The target is a hydrolase of the haloacid dehalogenase domain family.

Target sequence: MIEISIPGYRSLILENLVLDFNGTLAFDGKLANTTGKIINELAGVLKVYILTADTFGTVALECAGIQAEVVIIDQENGGSDKAAFVEKIGASRTVAVGNGVNDVAMLSRAALGIAVLGPEGCAGQALAQADIAVKNIDEGLSLLLNPKRITATLRR

The starting binder is a 68-residue minibinder: QLSIDVAVAKFNKLLETGKLSEEQVEYFFKKALEWLKDDGSSDEEFERLERIKAESLEKWKAIQAAKQ

Predicted structure:
């Protein structure tokens, strides 16, 4: 778990990391090795989940070398499925990372929401619901390895 | 942390579905090789990965042949 003390905001005890795949974790279906290595470091202190609508193989294959659980969500109800998953595993102990309109609900419900303004862009609604915005996924994940950066950003 | 054994176990489950293309098999081993290079792995680990790749391609061919 990761403990983050944020004066004037709240204290967080994070146990779960939830990552949207397309547009957040991966681009053109590809996950960078640098991203995978950061995820594997985080998997030592967080339970990592990767959310995808892909009911077969391609995302699971891309993620085979990383310590994360690939969770299948319904493409038609993706936003509500993502939010329900965050609630099921414990929203108050979860950091969620996303970029799209279908991430809005999970970003709002998670104890910490991170929006990624990556190569595919970030929906304005997702940005508005996130607690922190980052330029790329590796920087966003690195905040969790350096939680004083989160404190500095969110403190009042 | 990356374990080649964990990655190969996950890959083997996907291989057994019969739905992987040859390009997807090659791609998995390309990524695994890059991970070993980045980790500064021993010659023995590289040789083991090459053996696993050869075995996986033979298994893939056998699965494709059984679908005919």
């Amino acid at each position: 778990m990761i403990e983050i003390s944020i004066p004037g905001y709240r204290s967080l005890i994070l146990e779960n990391l939830v990552l949207d795949f397309n547009g957040t974790l991966a681009f053109d279906g590809k996950l960078a090795n640098t991203t995978g290595k950061i995820i594997n470091e985080l998997a030592g202190v967080l339970k990592v989940y990767i959310l995808t609508a892909d009911t077969f193989g391609t995302v699971a294959l891309e993620c085979a070398g990383i310590q994360a659980e690939v969770v299948i969500i319904d493409q038609e109800n993706g936003g509500s499925d993502k939010a329900a998953f965050v609630e099921k595993i414990g929203a108050s102990r979860t950091v969620a990372v996303g970029n799209g309109v279908n991430d809005v609900a999970m970003l709002s419900r998670a104890a910490l929401g991170i929006a990624v303004l990556g190569p595919e862009g970030c929906a304005g609604q997702a940005l508005a619901q996130a607690d922190i915005a980052v330029k790329n996924i590796d920087e966003g994940l690195s905040l969790l390895l350096n939680p004083k950066r989160i404190t500095a950003t969110l403190r009042r | 942390q990356l374990s080649i054994d964990v990655a190969v176990a996950k890959f083997n489950k996907l291989l057994e579905t019969g739905k992987l293309s040859e390009e997807q098999v090659e791609y998995f081993f390309k990524k695994a090789l890059e991970w070993l290079k980045d980790d500064g792995s021993s010659d023995e680990e590289f040789e083991r990965l090459e053996r696993i790749k050869a075995e996986s391609l033979e298994k893939w061919k056998a699965i494709q042949a059984a679908k005919q």

The site spans two helices and their adjoining loops. On the target, Lys30, Asn33, Lys37 and Glu62 offer polar partners, Phe56, Ala60 and Leu61 form a nonpolar patch, and a loop runs from Ala64 to Gln67. The binder meets it mainly with its first two helices. All structures and binding effects here are computed, and none has been tested experimentally.

## Mutant 1

Swap in four changes (serine 3 to methionine, valine 6 to arginine, lysine 10 to asparagine and aspartate 38 to glutamate) and the binder is predicted to be stronger. The pose shifts. Previously idle positions join in: Met3 lies against the target's Gly36 and Gly65, and Arg6 along Gly65 to Gln67. Position 10's backbone hydrogen bond moves from target Ile66 to Ala64, while position 38 leaves target Lys37 to bond with Asn33. Credit cannot be divided, and all four enter the current lead.

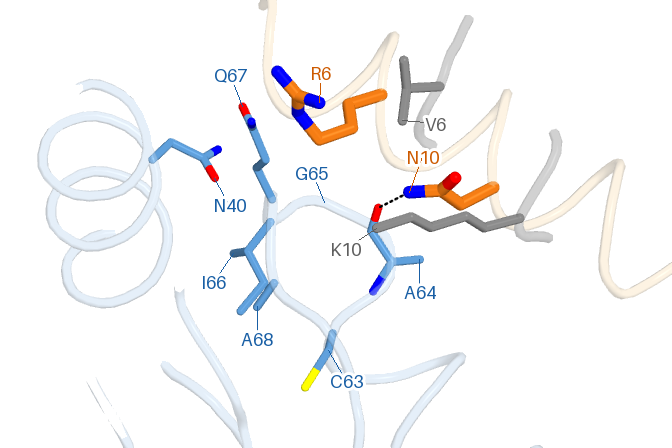
Lysine 10 to asparagine and valine 6 to arginine near target Ala64 to Gln67, with old side chains gray, new ones orange and target residues blue. Here and below, any dashes link polar atoms that lie close in one sampled model; a bond that most other predictions lack is treated as absent in the text.

## Mutant 2

After aspartate 39 to serine, the predicted affinity is much lower, and no reliable pose emerges. The aspartate forms a salt bridge with target Lys37. Neutral serine cannot, which suggests that this charge pair anchors the second helix.

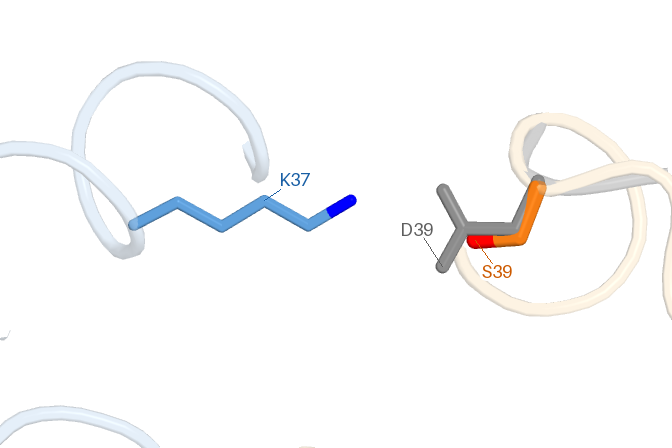
Aspartate 39 to serine near target Lys37, overlaid on the lead's pose.

## Mutant 3

If I had to sum up the prediction for asparagine 10 to tryptophan, lysine 19 to valine, tryptophan 35 to tyrosine and glutamate 38 to histidine, it'd be "far worse". The model cannot place the binder confidently. The original residues touch target Ala64, Phe56 and Asn33. Tryptophan may crowd Ala64, but any of the four could be responsible.

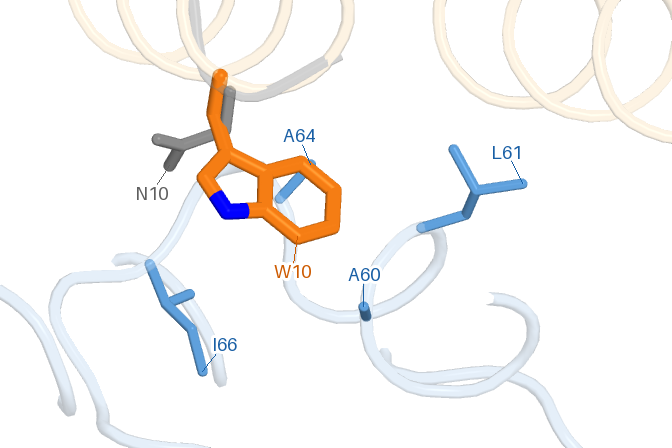
Asparagine 10 to tryptophan near target Leu61 and Ala64, overlaid on the lead's pose.

## Mutant 4

Swap in leucine 14 to arginine, leucine 20 to valine, glutamate 34 to glutamine and aspartate 39 to tyrosine, and predicted binding is far weaker, with no dependable pose. Both leucines cover target Leu61, where a charged arginine seems ill suited. However, the Lys37 salt bridge also goes, which might suffice.

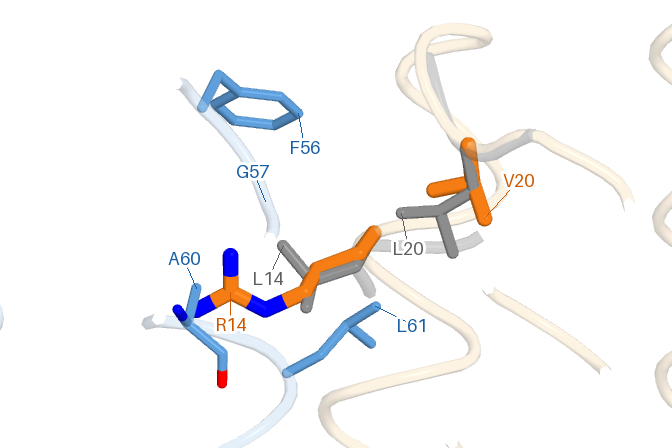
Leucine 14 to arginine and leucine 20 to valine near target Ala60 and Leu61, overlaid on the lead's pose.

## Mutant 5

After tyrosine 27 to asparagine, the computed affinity is much lower and the binder's placement is uncertain. The tyrosine hydrogen-bonds to target Glu62. Asparagine can donate hydrogen bonds too, so the ring's reach and packing surface are probably what it lacks.

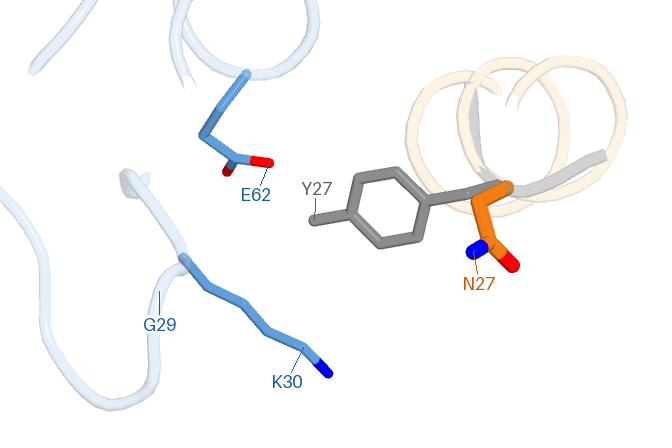
Tyrosine 27 to asparagine near target Lys30 and Glu62, overlaid on the lead's pose.

## Mutant 6

In a word, the prediction for leucine 20 to isoleucine is "worse". Leucine rests on target Leu61, whereas isoleucine makes no lasting contact. The two are equal in size, so branching nearer the backbone probably spoils the fit.

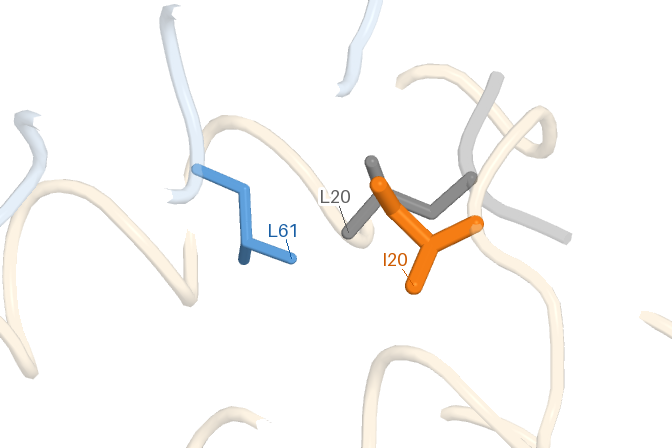
Leucine 20 to isoleucine beside target Leu61.

## Mutant 7

Swap in arginine 6 to serine, alanine 7 to phenylalanine, glutamine 24 to phenylalanine and tyrosine 27 to asparagine, and the modelled binder is far weaker, without a trustworthy pose. The originals contact target Leu61, Glu62 and Ala64 to Gln67. Since the change at 27 is so damaging alone, we learn little about the others.

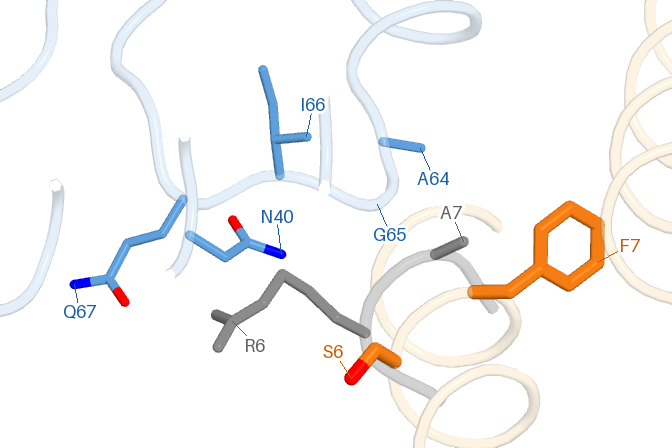
Arginine 6 to serine and alanine 7 to phenylalanine near target Ala64 to Gln67, overlaid on the lead's pose.

## Mutant 8

After arginine 6 to lysine, the expected affinity is lower. Arginine lies along target Gly65, Ile66 and Gln67, but lysine only grazes Ala64 and Gln67. The binder's Met3 and Ala7 also lose contacts, although Trp35 and Glu38 pick up target Lys37. The charge is unchanged, so arginine's broad, flat tip probably matters.

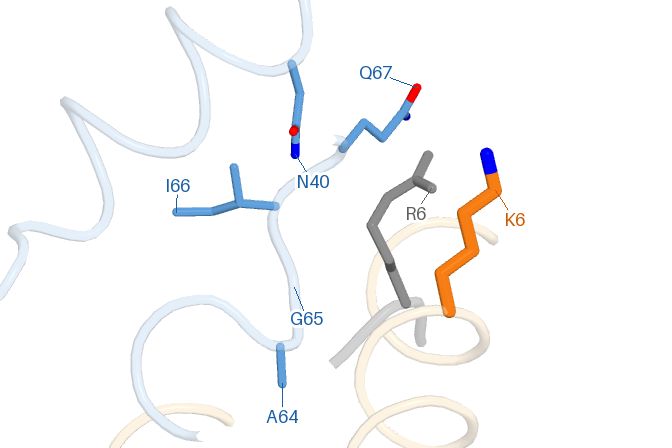
Arginine 6 to lysine beside target Ala64 to Gln67.

## Mutant 9

Summed up in a word, lysine 31 to arginine is predicted to be "better". Lysine bonds to the backbone of target Glu62. Arginine instead forms a salt bridge with that residue, bonds to the Leu31 backbone and leans on Lys30. This wider network apparently outweighs having two positive charges close together. Arg31 joins the current lead.

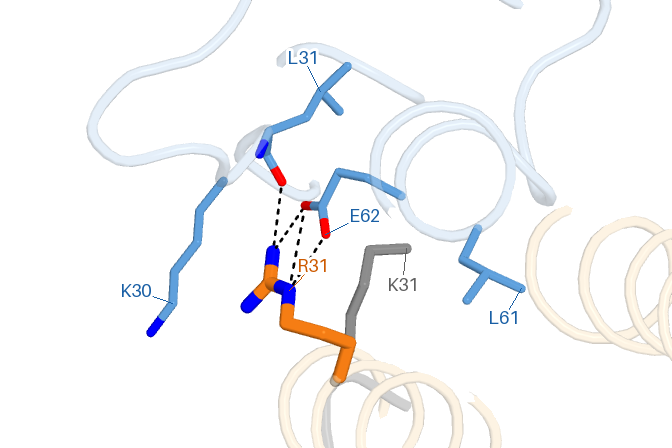
Lysine 31 to arginine among target Lys30, Leu31 and Glu62.

## Mutant 10

Swap in glutamine 24 to aspartate, tyrosine 27 to phenylalanine, arginine 31 to valine and glutamate 34 to arginine, and predicted binding roughly matches the current lead, which stays. The new Arg34 takes over Arg31's links to target Lys30, Leu31 and Glu62, probably compensating for the valine. Asp24 still touches target Leu61. Phe27 cannot hydrogen-bond to Glu62 but covers Thr58 and Leu61, hinting that the ring counts more than the hydroxyl.

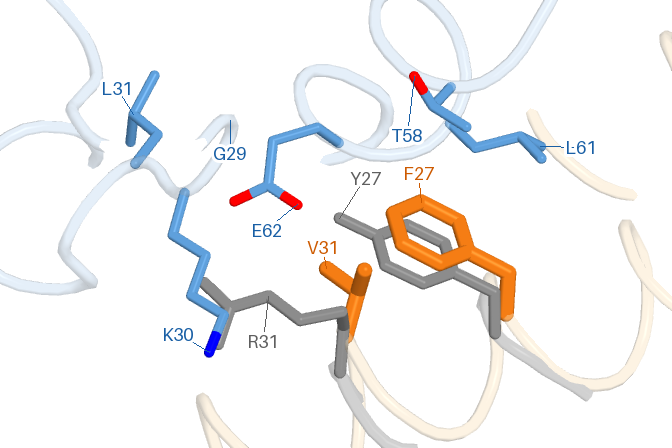
Tyrosine 27 to phenylalanine and arginine 31 to valine near target Lys30, Leu61 and Glu62.

## Mutant 11

After glutamine 24 to histidine, the predicted affinity is higher, and His24 enters the current lead. Both side chains sit against target Leu61. A flat ring may fit it more snugly, though the contacts show no difference.

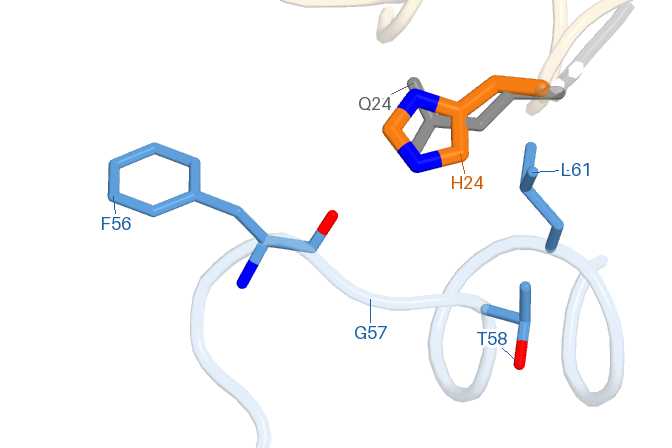
Glutamine 24 to histidine near target Thr58 and Leu61.

## Mutant 12

My one-word summary of the prediction for arginine 6 to threonine is "worse". In the current lead, arginine spans target Gly65 to Gln67 and hydrogen-bonds to Gln67. Threonine reaches only Gly65, and the binder's Ala7 loses a backbone bond to target Ala64. Threonine seems too short to cover this loop.

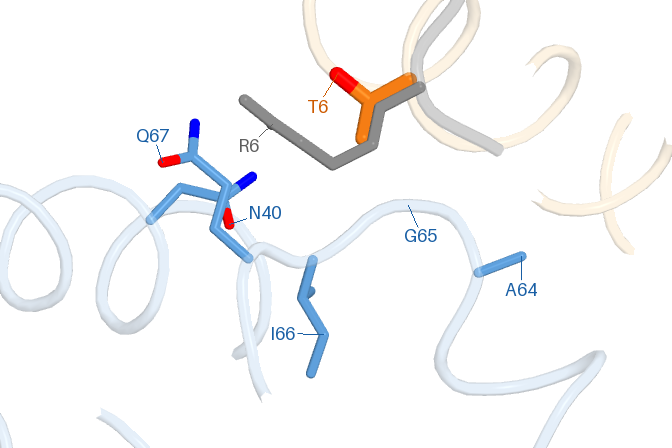
Arginine 6 to threonine beside target Gly65 to Gln67.

## Mutant 13

Swap in leucine 2 to arginine, valine 8 to isoleucine, serine 41 to alanine and lysine 59 to arginine, and the binder is predicted to be stronger. None of these positions steadily touches the target before or after, and the binder's Ala7 even loses its backbone bond to target Ala64. The contacts do not explain the gain. All four are carried forward.

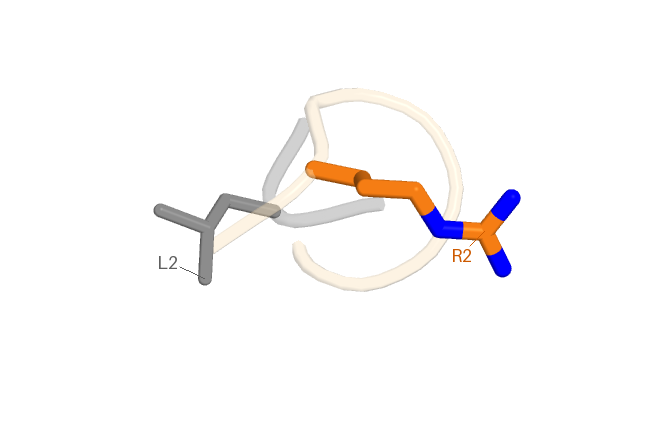
Leucine 2 to arginine, with no target residue close enough to draw.

## Mutant 14

After glutamate 38 to aspartate, the computed affinity is about the same, and the current lead keeps glutamate. Glutamate rests on target Asn33 and bonds to its backbone, while the shorter aspartate just brushes it. That bond appears to contribute little.

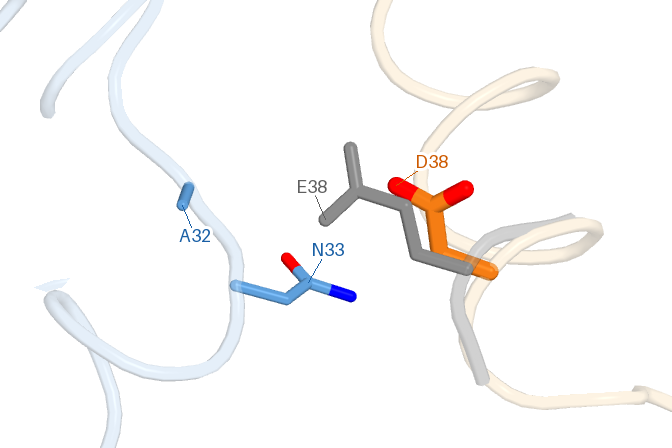
Glutamate 38 to aspartate near target Ala32 and Asn33.

## Mutant 15

Taken together, phenylalanine 28 to tryptophan, arginine 31 to glutamate, glutamate 34 to phenylalanine and aspartate 39 to glycine are predicted to be far worse. No convincing pose remains. The changes remove salt bridges to target Glu62, Lys30 and Lys37 and enlarge a ring that sits on Leu61. The binder's Glu31 might also repel Glu62, but no single cause is isolated.

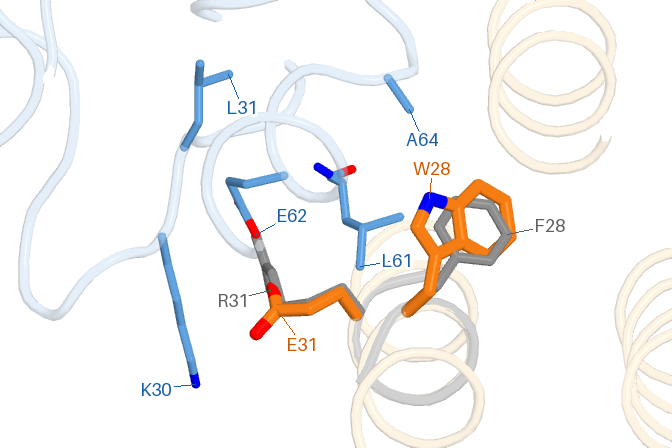
Arginine 31 to glutamate and phenylalanine 28 to tryptophan near target Leu61 and Glu62, overlaid on the lead's pose.

## Mutant 16

Swap in asparagine 10 to aspartate, phenylalanine 11 to tyrosine, tyrosine 27 to alanine and glutamate 34 to lysine, and predicted binding is far weaker. Position 10's backbone bond moves from target Ala64 to Gly65, and Tyr11 meets target Leu61 more fully. However, Ala27 gives up target Thr58, Leu61 and Glu62, and Lys34 forfeits the salt bridge to Lys30. The missing ring is a plausible culprit, echoing mutant 5.

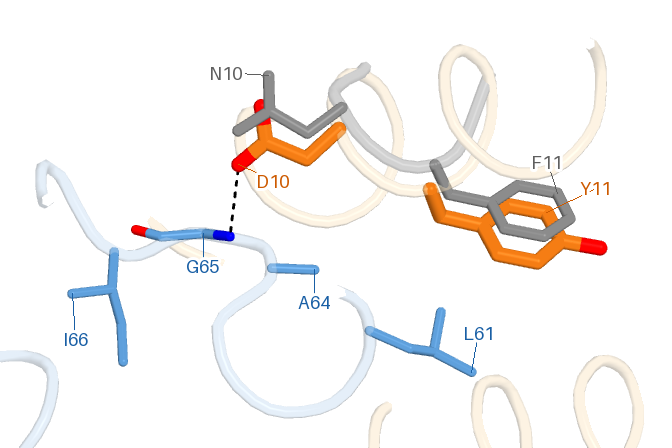
Asparagine 10 to aspartate and phenylalanine 11 to tyrosine near target Leu61, Ala64 and Gly65.

## What this target wants

The best design is mutant 13, which accumulates the changes of mutants 1, 9 and 11. It is predicted to bind far better than the start, with a confidently modelled interface.

Final sequence: QRMIDRAIANFNKLLETGKLSEEHVEYFFKRALEWLKEDGASDEEFERLERIKAESLERWKAIQAAKQ

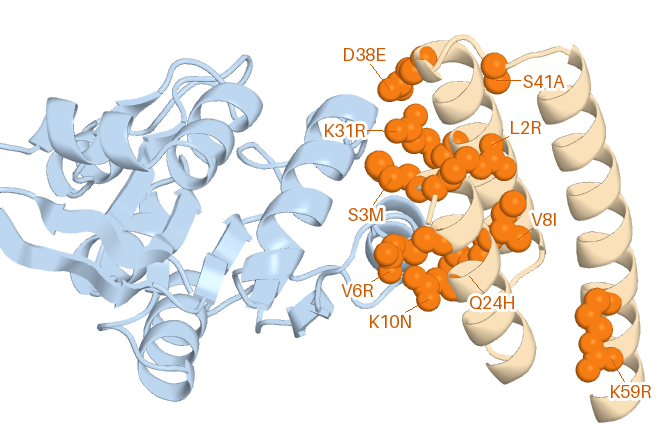
The final complex, with the target pale blue, the binder pale orange and side chains that differ from the start as orange spheres.

The predictions favor covering target Leu61 with the binder's Leu14, His24, Tyr27 and Phe28, and keeping leucine at 20. Around this patch, they favor arginine at 6 along the target's Gly65 to Gln67, aspartate at 39 facing Lys37, and arginine at 31 (or perhaps 34) reaching Glu62 and the Leu31 backbone. The binder's Met3, Ala7, Asn10 and Trp35 extend the interface, though none is tested alone, and position 38 accepts either acidic residue.

They disfavor losing the aromatic ring at 27 or the negative charge at 39, and shortening position 6. Even conservative changes, such as lysine at 6 or isoleucine at 20, lower the predicted affinity, so shape appears to matter here alongside charge.